Engineer: The target is "Histone H5, Double-stranded RNA-specific adenosine deaminase" (human), with the sequence: GSHMASHPTYSEMIAAAIRAEGEGGGSSRQSIQAYIKSHYKVGHNKKEINRVLYSLLAAGVLKQTKGVPGSWALAK

The starting nanobody, numbered sequentially rather than by an antibody scheme, is: DVQLVESGGGSVQAGGSLRLSCAASGKTSGLRMVGWFRQAPGKEREGVAAGDLKDGTTYYADSVKGRFTVSLDNAENTVYLQMNSLKPEDTALYYCAASRFPFSSVSAPELYAYWGQGTQVTVSS

Computed backbone of the complex, before any changes:
């Protein structure tokens, strides 16, 4: 039979990647991308991951850690 | 820029029903997901149910599936949680939460930017 959707939404996958790394210093975009590629059936969607990261930042769902450019963490 | 107000909580005997309401006001036009969460004393907040405001898809935690139903009233900017066959284990402070991002499940509370103050549900045996 046909498969259901093969992955969660990008917001959900990004949060899972950050949580799985577990570091207090945050996750790099590259580590988030690598986690998503290895754990989900999501081809090469690097542009979408980056777009969603900045949207989540603007909404206050994510933050960038101090003194580490491009380091992403859950705001709470 | 979004306020959420829950109502409809109360005390009920096991097997009973309650309907919770979540009224949204402010800049509501961009909201995508509304979720219901609950927290019992000494426990972590857990997801209960959620609805996608764009397509009407609903999601439920396994513990409430078949007993709880989310419904949407776009005209009133209100989301409802109908809770049937209530059990003492459902006793908790229930929160409404909202996000501007799509989910394919109830998802984690960290993904919801807007939160109500909560309404207490108490189910006695």
């Amino acid at each position: 039979g046909s498969h259901m959707a093969s992955h969660p939404t990008y917001s959900e996958m990004i949060a899972a990647a950050i949580r799985a790394e577990g570091e207090g210093g945050g996750s790099s975009r590259q580590s988030i991308q690598a986690y998503i590629k290895s754990h989900y059936k999501v081809g090469h969607n690097k542009k979408e991951i980056n777009r969603v990261l900045y949207s989540l930042l603007a909404a206050g769902v994510l933050k960038q850690t101090k003194g580490v450019p491009g380091s992403w963490a859950l705001a709470k | 820029d979004v306020q959420l107000v829950e109502s409809g909580g109360g005390s009920v005997q096991a097997g009973g029903s309650l309907r919770l309401s979540c009224a949204a006001s402010g800049k509501t036009s961009g909201l995508r997901m509304v979720g219901w969460f609950r927290q019992a004393p000494g426990k972590e907040r857990e997801g209960v149910a959620a609805g996608d405001l764009k397509d009407g898809t609903t999601y439920y935690a396994d513990s409430v599936k078949g007993r709880f139903t989310v419904s949407l009233d776009n005209a009133e900017n209100t989301v409802y949680l109908q809770m049937n066959s209530l059990k003492p284990e459902d006793t908790a402070l229930y929160y409404c939460a909202a996000s501007r991002f799509p989910f394919s499940s109830v998802s984690a509370p960290e993904l919801y930017a807007y939160w109500g103050q909560g309404t207490q549900v108490t189910v006695s045996s």

Analyst: All structures and binding effects here are model predictions, so experiments might show something different.

Engineer: The first round is L111F. In the binder's CDR3 loop, Leu111 rests against the target's Ser11, Glu12 and Ala15. What is the expected binding outcome?

Analyst: Probably greatly diminished binding. No reliable bound arrangement emerges. The target helix may leave room for leucine but not for a larger, rigid ring. The starting design remains the parent.

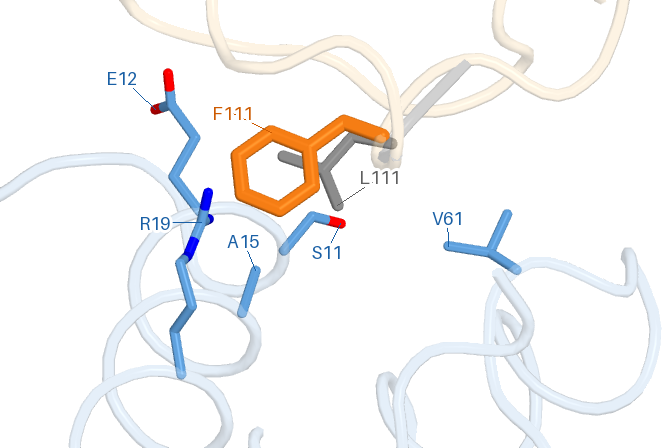
L111F overlaid on the parent's pose, with the old side chain gray, the new one orange, and target Ser11, Glu12, Ala15, Arg19 and Val61 blue. Each close-up shows one of several predicted models, with close polar atoms joined by dashes; the text follows the consensus of the predictions, so the two can differ.

Engineer: Binder Ala108, also in CDR3, only grazes target Arg19. What happens to binding with A108Y?

Analyst: Binding probably improves. Tyrosine lies across the target's Glu12, Ala15, Ala16 and Arg19, likely covering helix surface that alanine cannot reach. Binder Ser107 also trades its Glu12 contacts for a backbone hydrogen bond to Arg19. This becomes the parent.

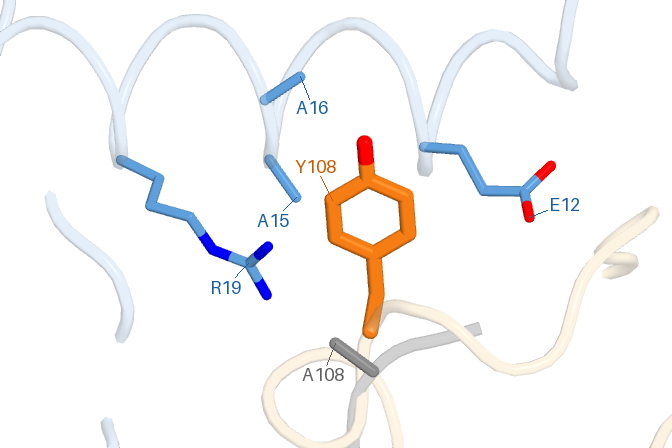
A108Y with target Glu12, Ala15, Ala16 and Arg19.

Engineer: Binder Phe103 sits against target Ser11 and Glu12. What's the verdict on F103T?

Analyst: Unfavorable: weaker predicted binding. Threonine touches only Glu12. Binder Phe101 gains contact with target Val61, and binder Pro102 a backbone hydrogen bond to Ser11, but these apparently cannot make up for the lost ring.

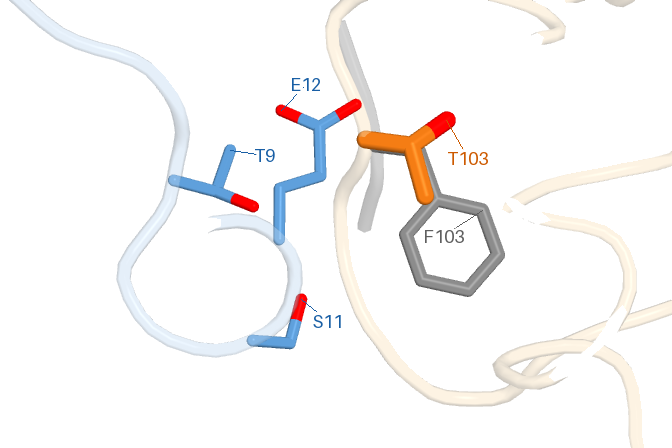
F103T with target Thr9, Ser11 and Glu12.

Engineer: The parent's Tyr108 covers target Glu12, Ala15, Ala16 and Arg19. What outcome is expected from Y108S?

Analyst: Probably diminished binding. Serine hydrogen-bonds to Arg19, which seems a poor exchange for broad packing. Binder Ser107 regains Glu12 contact but loses its bond to Arg19, and binder Phe103 loses touch with target Ser11.

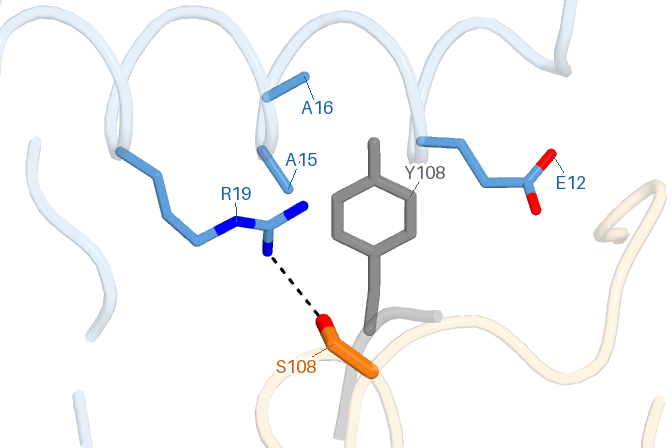
Y108S with target Glu12, Ala15, Ala16 and Arg19.

Engineer: Binder Glu110 forms a salt bridge with target Arg19 and leans on target Leu74. What happens when the binder carries E110Q?

Analyst: Binding probably deteriorates sharply, and the nanobody has no dependable placement. Glutamine is about the size of glutamate but neutral, which suggests that the negative charge facing Arg19 is what matters.

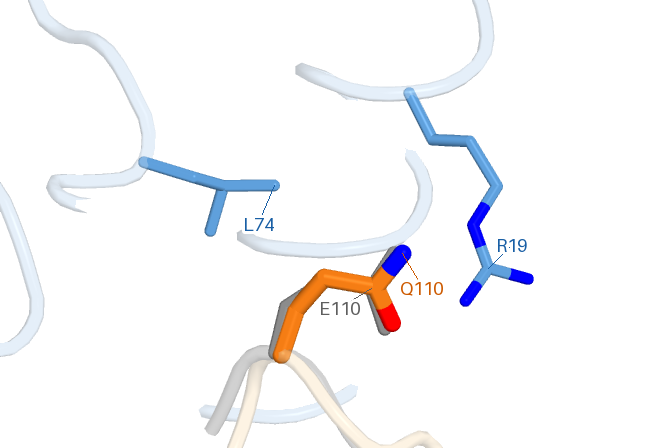
E110Q overlaid on the parent's pose, with target Arg19 and Leu74.

Engineer: Binder Phe101 nestles against Ser55, Leu56 and Ala59 on another target helix. What's the binding verdict on F101K?

Analyst: Unfavorable: much weaker predicted binding, with no trustworthy complex to inspect. This patch is largely nonpolar, so it plausibly suits a phenyl ring far better than a flexible chain whose charged tip needs water.

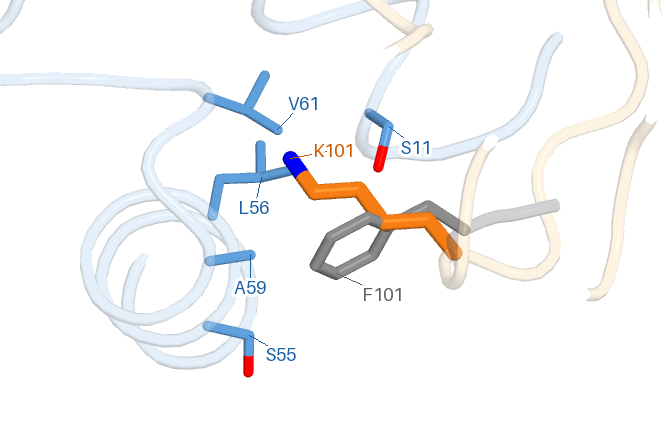
F101K overlaid on the parent's pose, with target Ser55, Leu56, Ala59 and Val61.

Engineer: Binder Phe103 touches target Ser11 and Glu12, while binder Ser104 hydrogen-bonds to Glu12 through both backbone and side chain. What is the expected outcome of F103R/S104A?

Analyst: Probably greatly diminished binding, and the bound geometry is uncertain. The pair removes an aromatic ring and a hydrogen-bonding hydroxyl while adding a charge. Either replacement, or both, could be responsible.

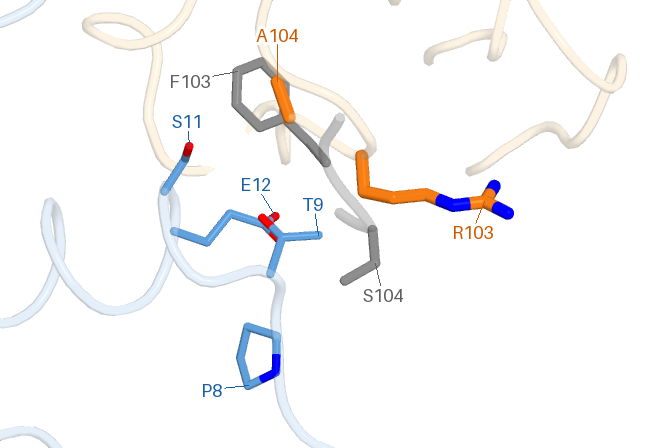
F103R/S104A overlaid on the parent's pose, with target Pro8, Thr9, Ser11 and Glu12.

Engineer: Back at binder Phe101, against target Ser55, Leu56 and Ala59, what happens to binding with F101Y?

Analyst: It probably deteriorates severely, leaving no convincing binding mode. Tyrosine adds only a hydroxyl, so the site may be too snug or too nonpolar to accept it.

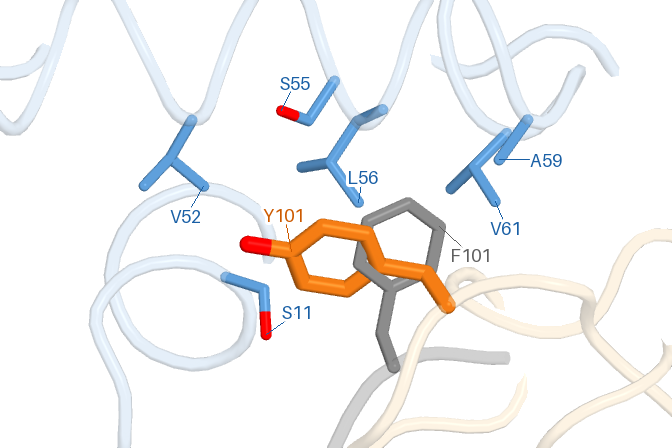
F101Y with target Val52, Ser55, Leu56, Ala59 and Val61.

Engineer: Binder Ser105 hydrogen-bonds to target Glu12 through its backbone and its hydroxyl. What's the verdict on S105I?

Analyst: Unfavorable: binding is predicted to be far weaker, and the new contacts cannot be assigned reliably. Isoleucine has no hydroxyl to offer the carboxylate, and its branched bulk may also disturb the backbone bond.

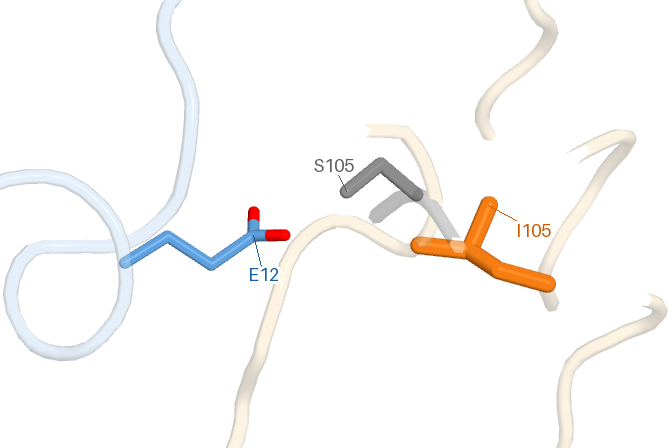
S105I with target Glu12.

Engineer: The backbone of binder Ser107 bonds to target Arg19, and binder Tyr108 spans target Glu12, Ala15, Ala16 and Arg19. What is the expected outcome of S107D/Y108W?

Analyst: Probably improved binding. Tryptophan covers the same residues, while aspartate only brushes Arg19 and the backbone bond is gone. The larger ring may fit the helix better, or the added negative charge may suit the nearby arginine, but this round cannot separate the two. Both replacements enter the parent.

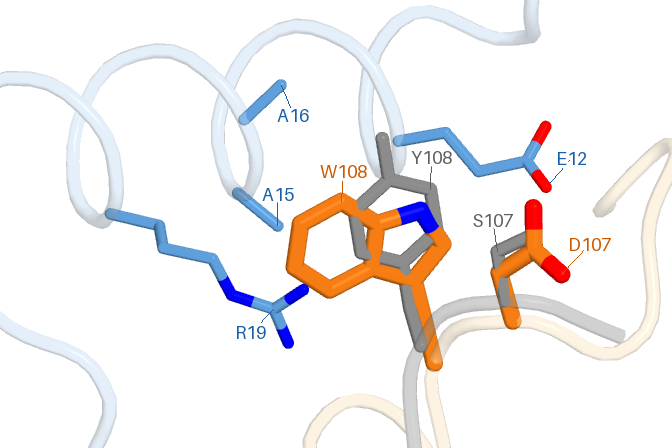
S107D/Y108W with target Glu12, Ala15, Ala16 and Arg19.

Engineer: Binder Ser104 still holds target Glu12 by backbone and side chain. What happens when the binder carries S104R?

Analyst: Binding probably improves. Arginine keeps the backbone bond to Glu12, lies along target Thr9 and hydrogen-bonds to the backbone of target His7. Reaching this target loop seems to outweigh losing the serine hydroxyl. Arg104 is carried forward.

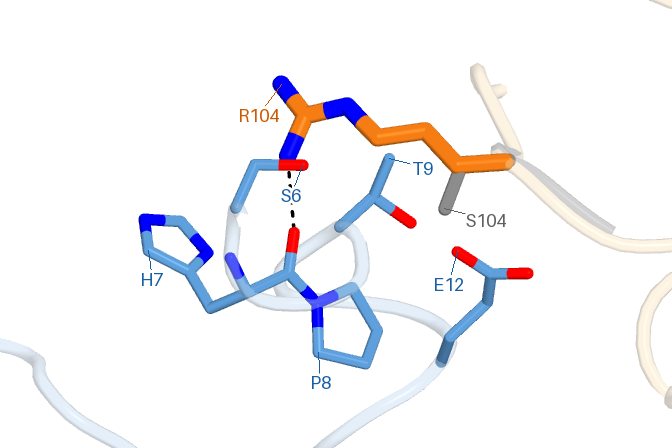
S104R with target His7, Pro8, Thr9 and Glu12.

Engineer: The parent's Trp108 lies over target Glu12, Ala15, Ala16 and Arg19. What's the verdict on W108K?

Analyst: Unfavorable: much weaker predicted binding, without a well-defined complex. Lysine lacks a flat face to cover the alanines, and Arg19 may repel it despite the nearby Glu12.

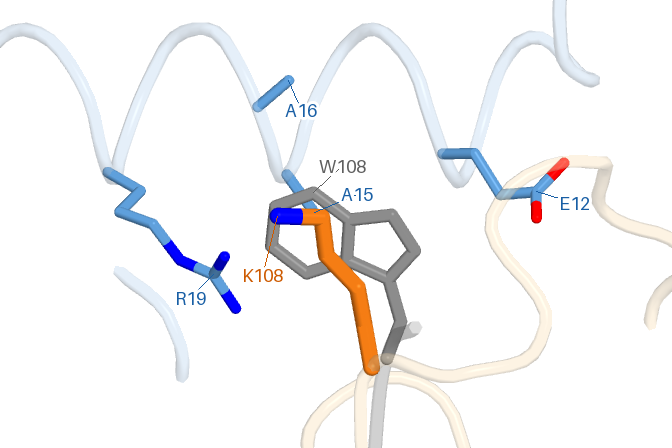
W108K overlaid on the parent's pose, with target Glu12, Ala15, Ala16 and Arg19.

Engineer: Binder Phe101 still contacts target Ser55, Leu56 and Ala59. What is expected from F101Y now that the parent has Arg104, Asp107 and Trp108?

Analyst: Probably greatly diminished binding again. This time tyrosine is placed against the same residues and even hydrogen-bonds to the backbone of Ser55, so the contacts do not explain the loss. Stripping water from the hydroxyl may cost more than that bond returns.

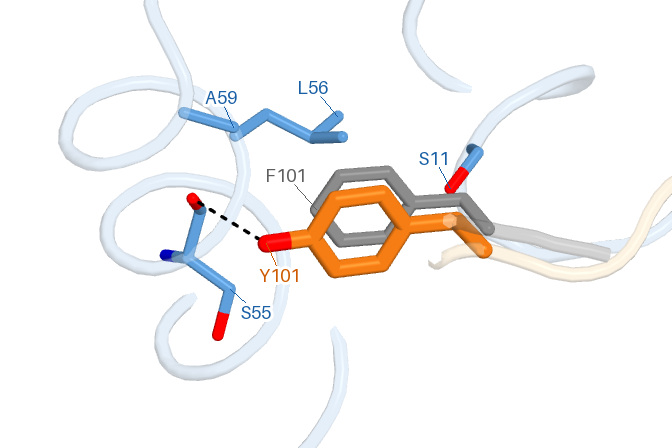
F101Y with target Ser11, Ser55, Leu56 and Ala59.

Engineer: What happens to binding with W108S, at the binder position covering target Glu12, Ala15, Ala16 and Arg19?

Analyst: It probably deteriorates steeply, with no credible bound arrangement. As with Y108S, lost ring packing is the likely cause. The drop is larger here, perhaps because this parent relies more heavily on the ring.

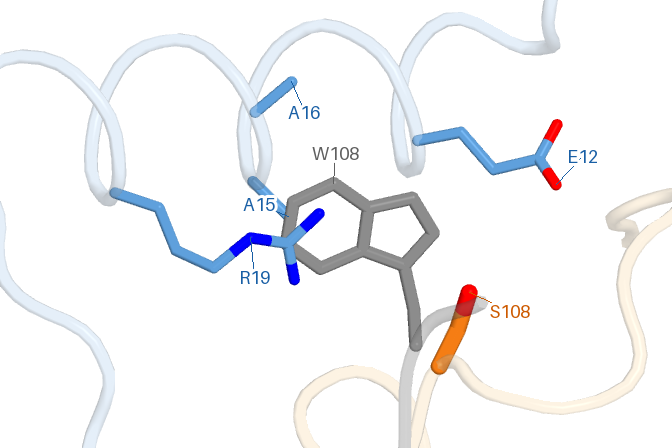
W108S with target Glu12, Ala15, Ala16 and Arg19.

Engineer: Binder Met33, in CDR1, makes no lasting target contact, while binder Arg104 engages target His7, Thr9 and Glu12. What's the verdict on M33I/R104S?

Analyst: Unfavorable: far weaker predicted binding. Serine restores the side-chain bond to Glu12 but gives up His7 and Thr9, undoing the earlier gain. Ile33 has no consistent target contact either. It might alter how the nanobody supports CDR3, but it is not tested alone.

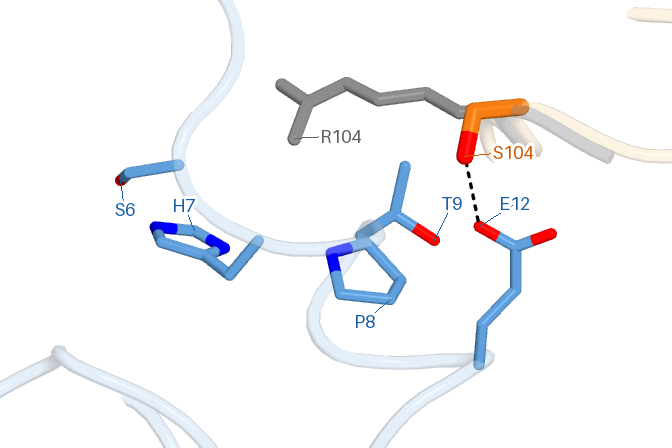
R104S with target His7, Pro8, Thr9 and Glu12.

Engineer: Binder Trp108 covers target Glu12, Ala15, Ala16 and Arg19, and binder Leu111 meets target Ser11, Glu12 and Ala15. What is the expected outcome of W108E/L111Y?

Analyst: Probably greatly diminished binding, with the nanobody's position unresolved. Glutamate replaces the ring with a negative charge near Glu12, and tyrosine may crowd the helix, as suspected for L111F. Their separate effects are unknown.

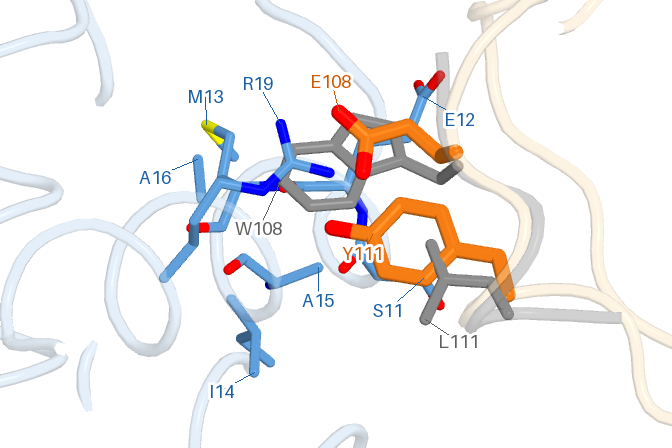
W108E/L111Y overlaid on the parent's pose, with target Ser11, Glu12, Ala15, Ala16 and Arg19.

Engineer: W108T/L111E replaces the same binder residues, which cover the target helix from Ser11 to Arg19. What happens to binding?

Analyst: It probably deteriorates greatly, and no dependable complex emerges. Threonine is likely too small to stand in for tryptophan, while glutamate puts a like charge beside target Glu12. Neither replacement can be blamed alone.

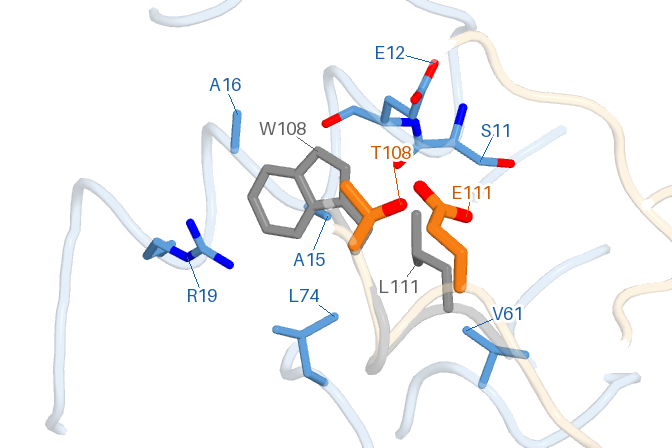
W108T/L111E overlaid on the parent's pose, with target Ser11, Glu12, Ala15, Ala16 and Arg19.

Engineer: Which design is best overall?

Analyst: The one carrying S104R/S107D/A108W, which has a confidently modelled interface and is predicted to bind far better than the start. Its sequence is: DVQLVESGGGSVQAGGSLRLSCAASGKTSGLRMVGWFRQAPGKEREGVAAGDLKDGTTYYADSVKGRFTVSLDNAENTVYLQMNSLKPEDTALYYCAASRFPFRSVDWPELYAYWGQGTQVTVSS

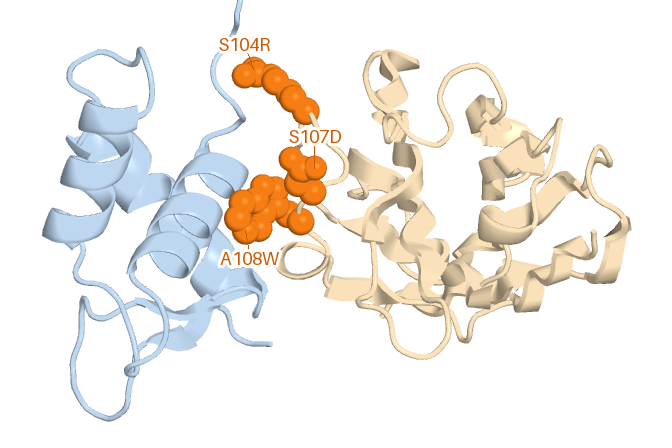
The final complex, with the target pale blue, the binder pale orange and the side chains that differ from the start as orange spheres.

Engineer: What does this target want from a binder?

Analyst: The predictions favor a CDR3 that covers the target helix from Ser11 to Arg19 and pairs with its charged side chains. On the binder, that means a broad aromatic at 108, best as tryptophan alongside Asp107, with leucine at 111 and phenylalanine at 103. Binder Phe101 adds a plain nonpolar ring against target Ser55, Leu56 and Ala59.

The favored polar partners are binder Ser105 for target Glu12, binder Glu110 for target Arg19, and the long binder Arg104 for target His7 and Thr9. The backbones of binder Pro102 and Tyr112 also bond to target Thr9 and Lys76, respectively, though neither position is varied.

The predictions argue against a small or charged residue at 108, a ring at 111, a hydroxyl or positive charge at 101, shrinking 103, a bulky hydrophobe at 105 and neutralizing 110. An extra hydrogen bond is not enough by itself: serine at 108 and tyrosine at 101 can each form one, yet both are predicted to weaken binding.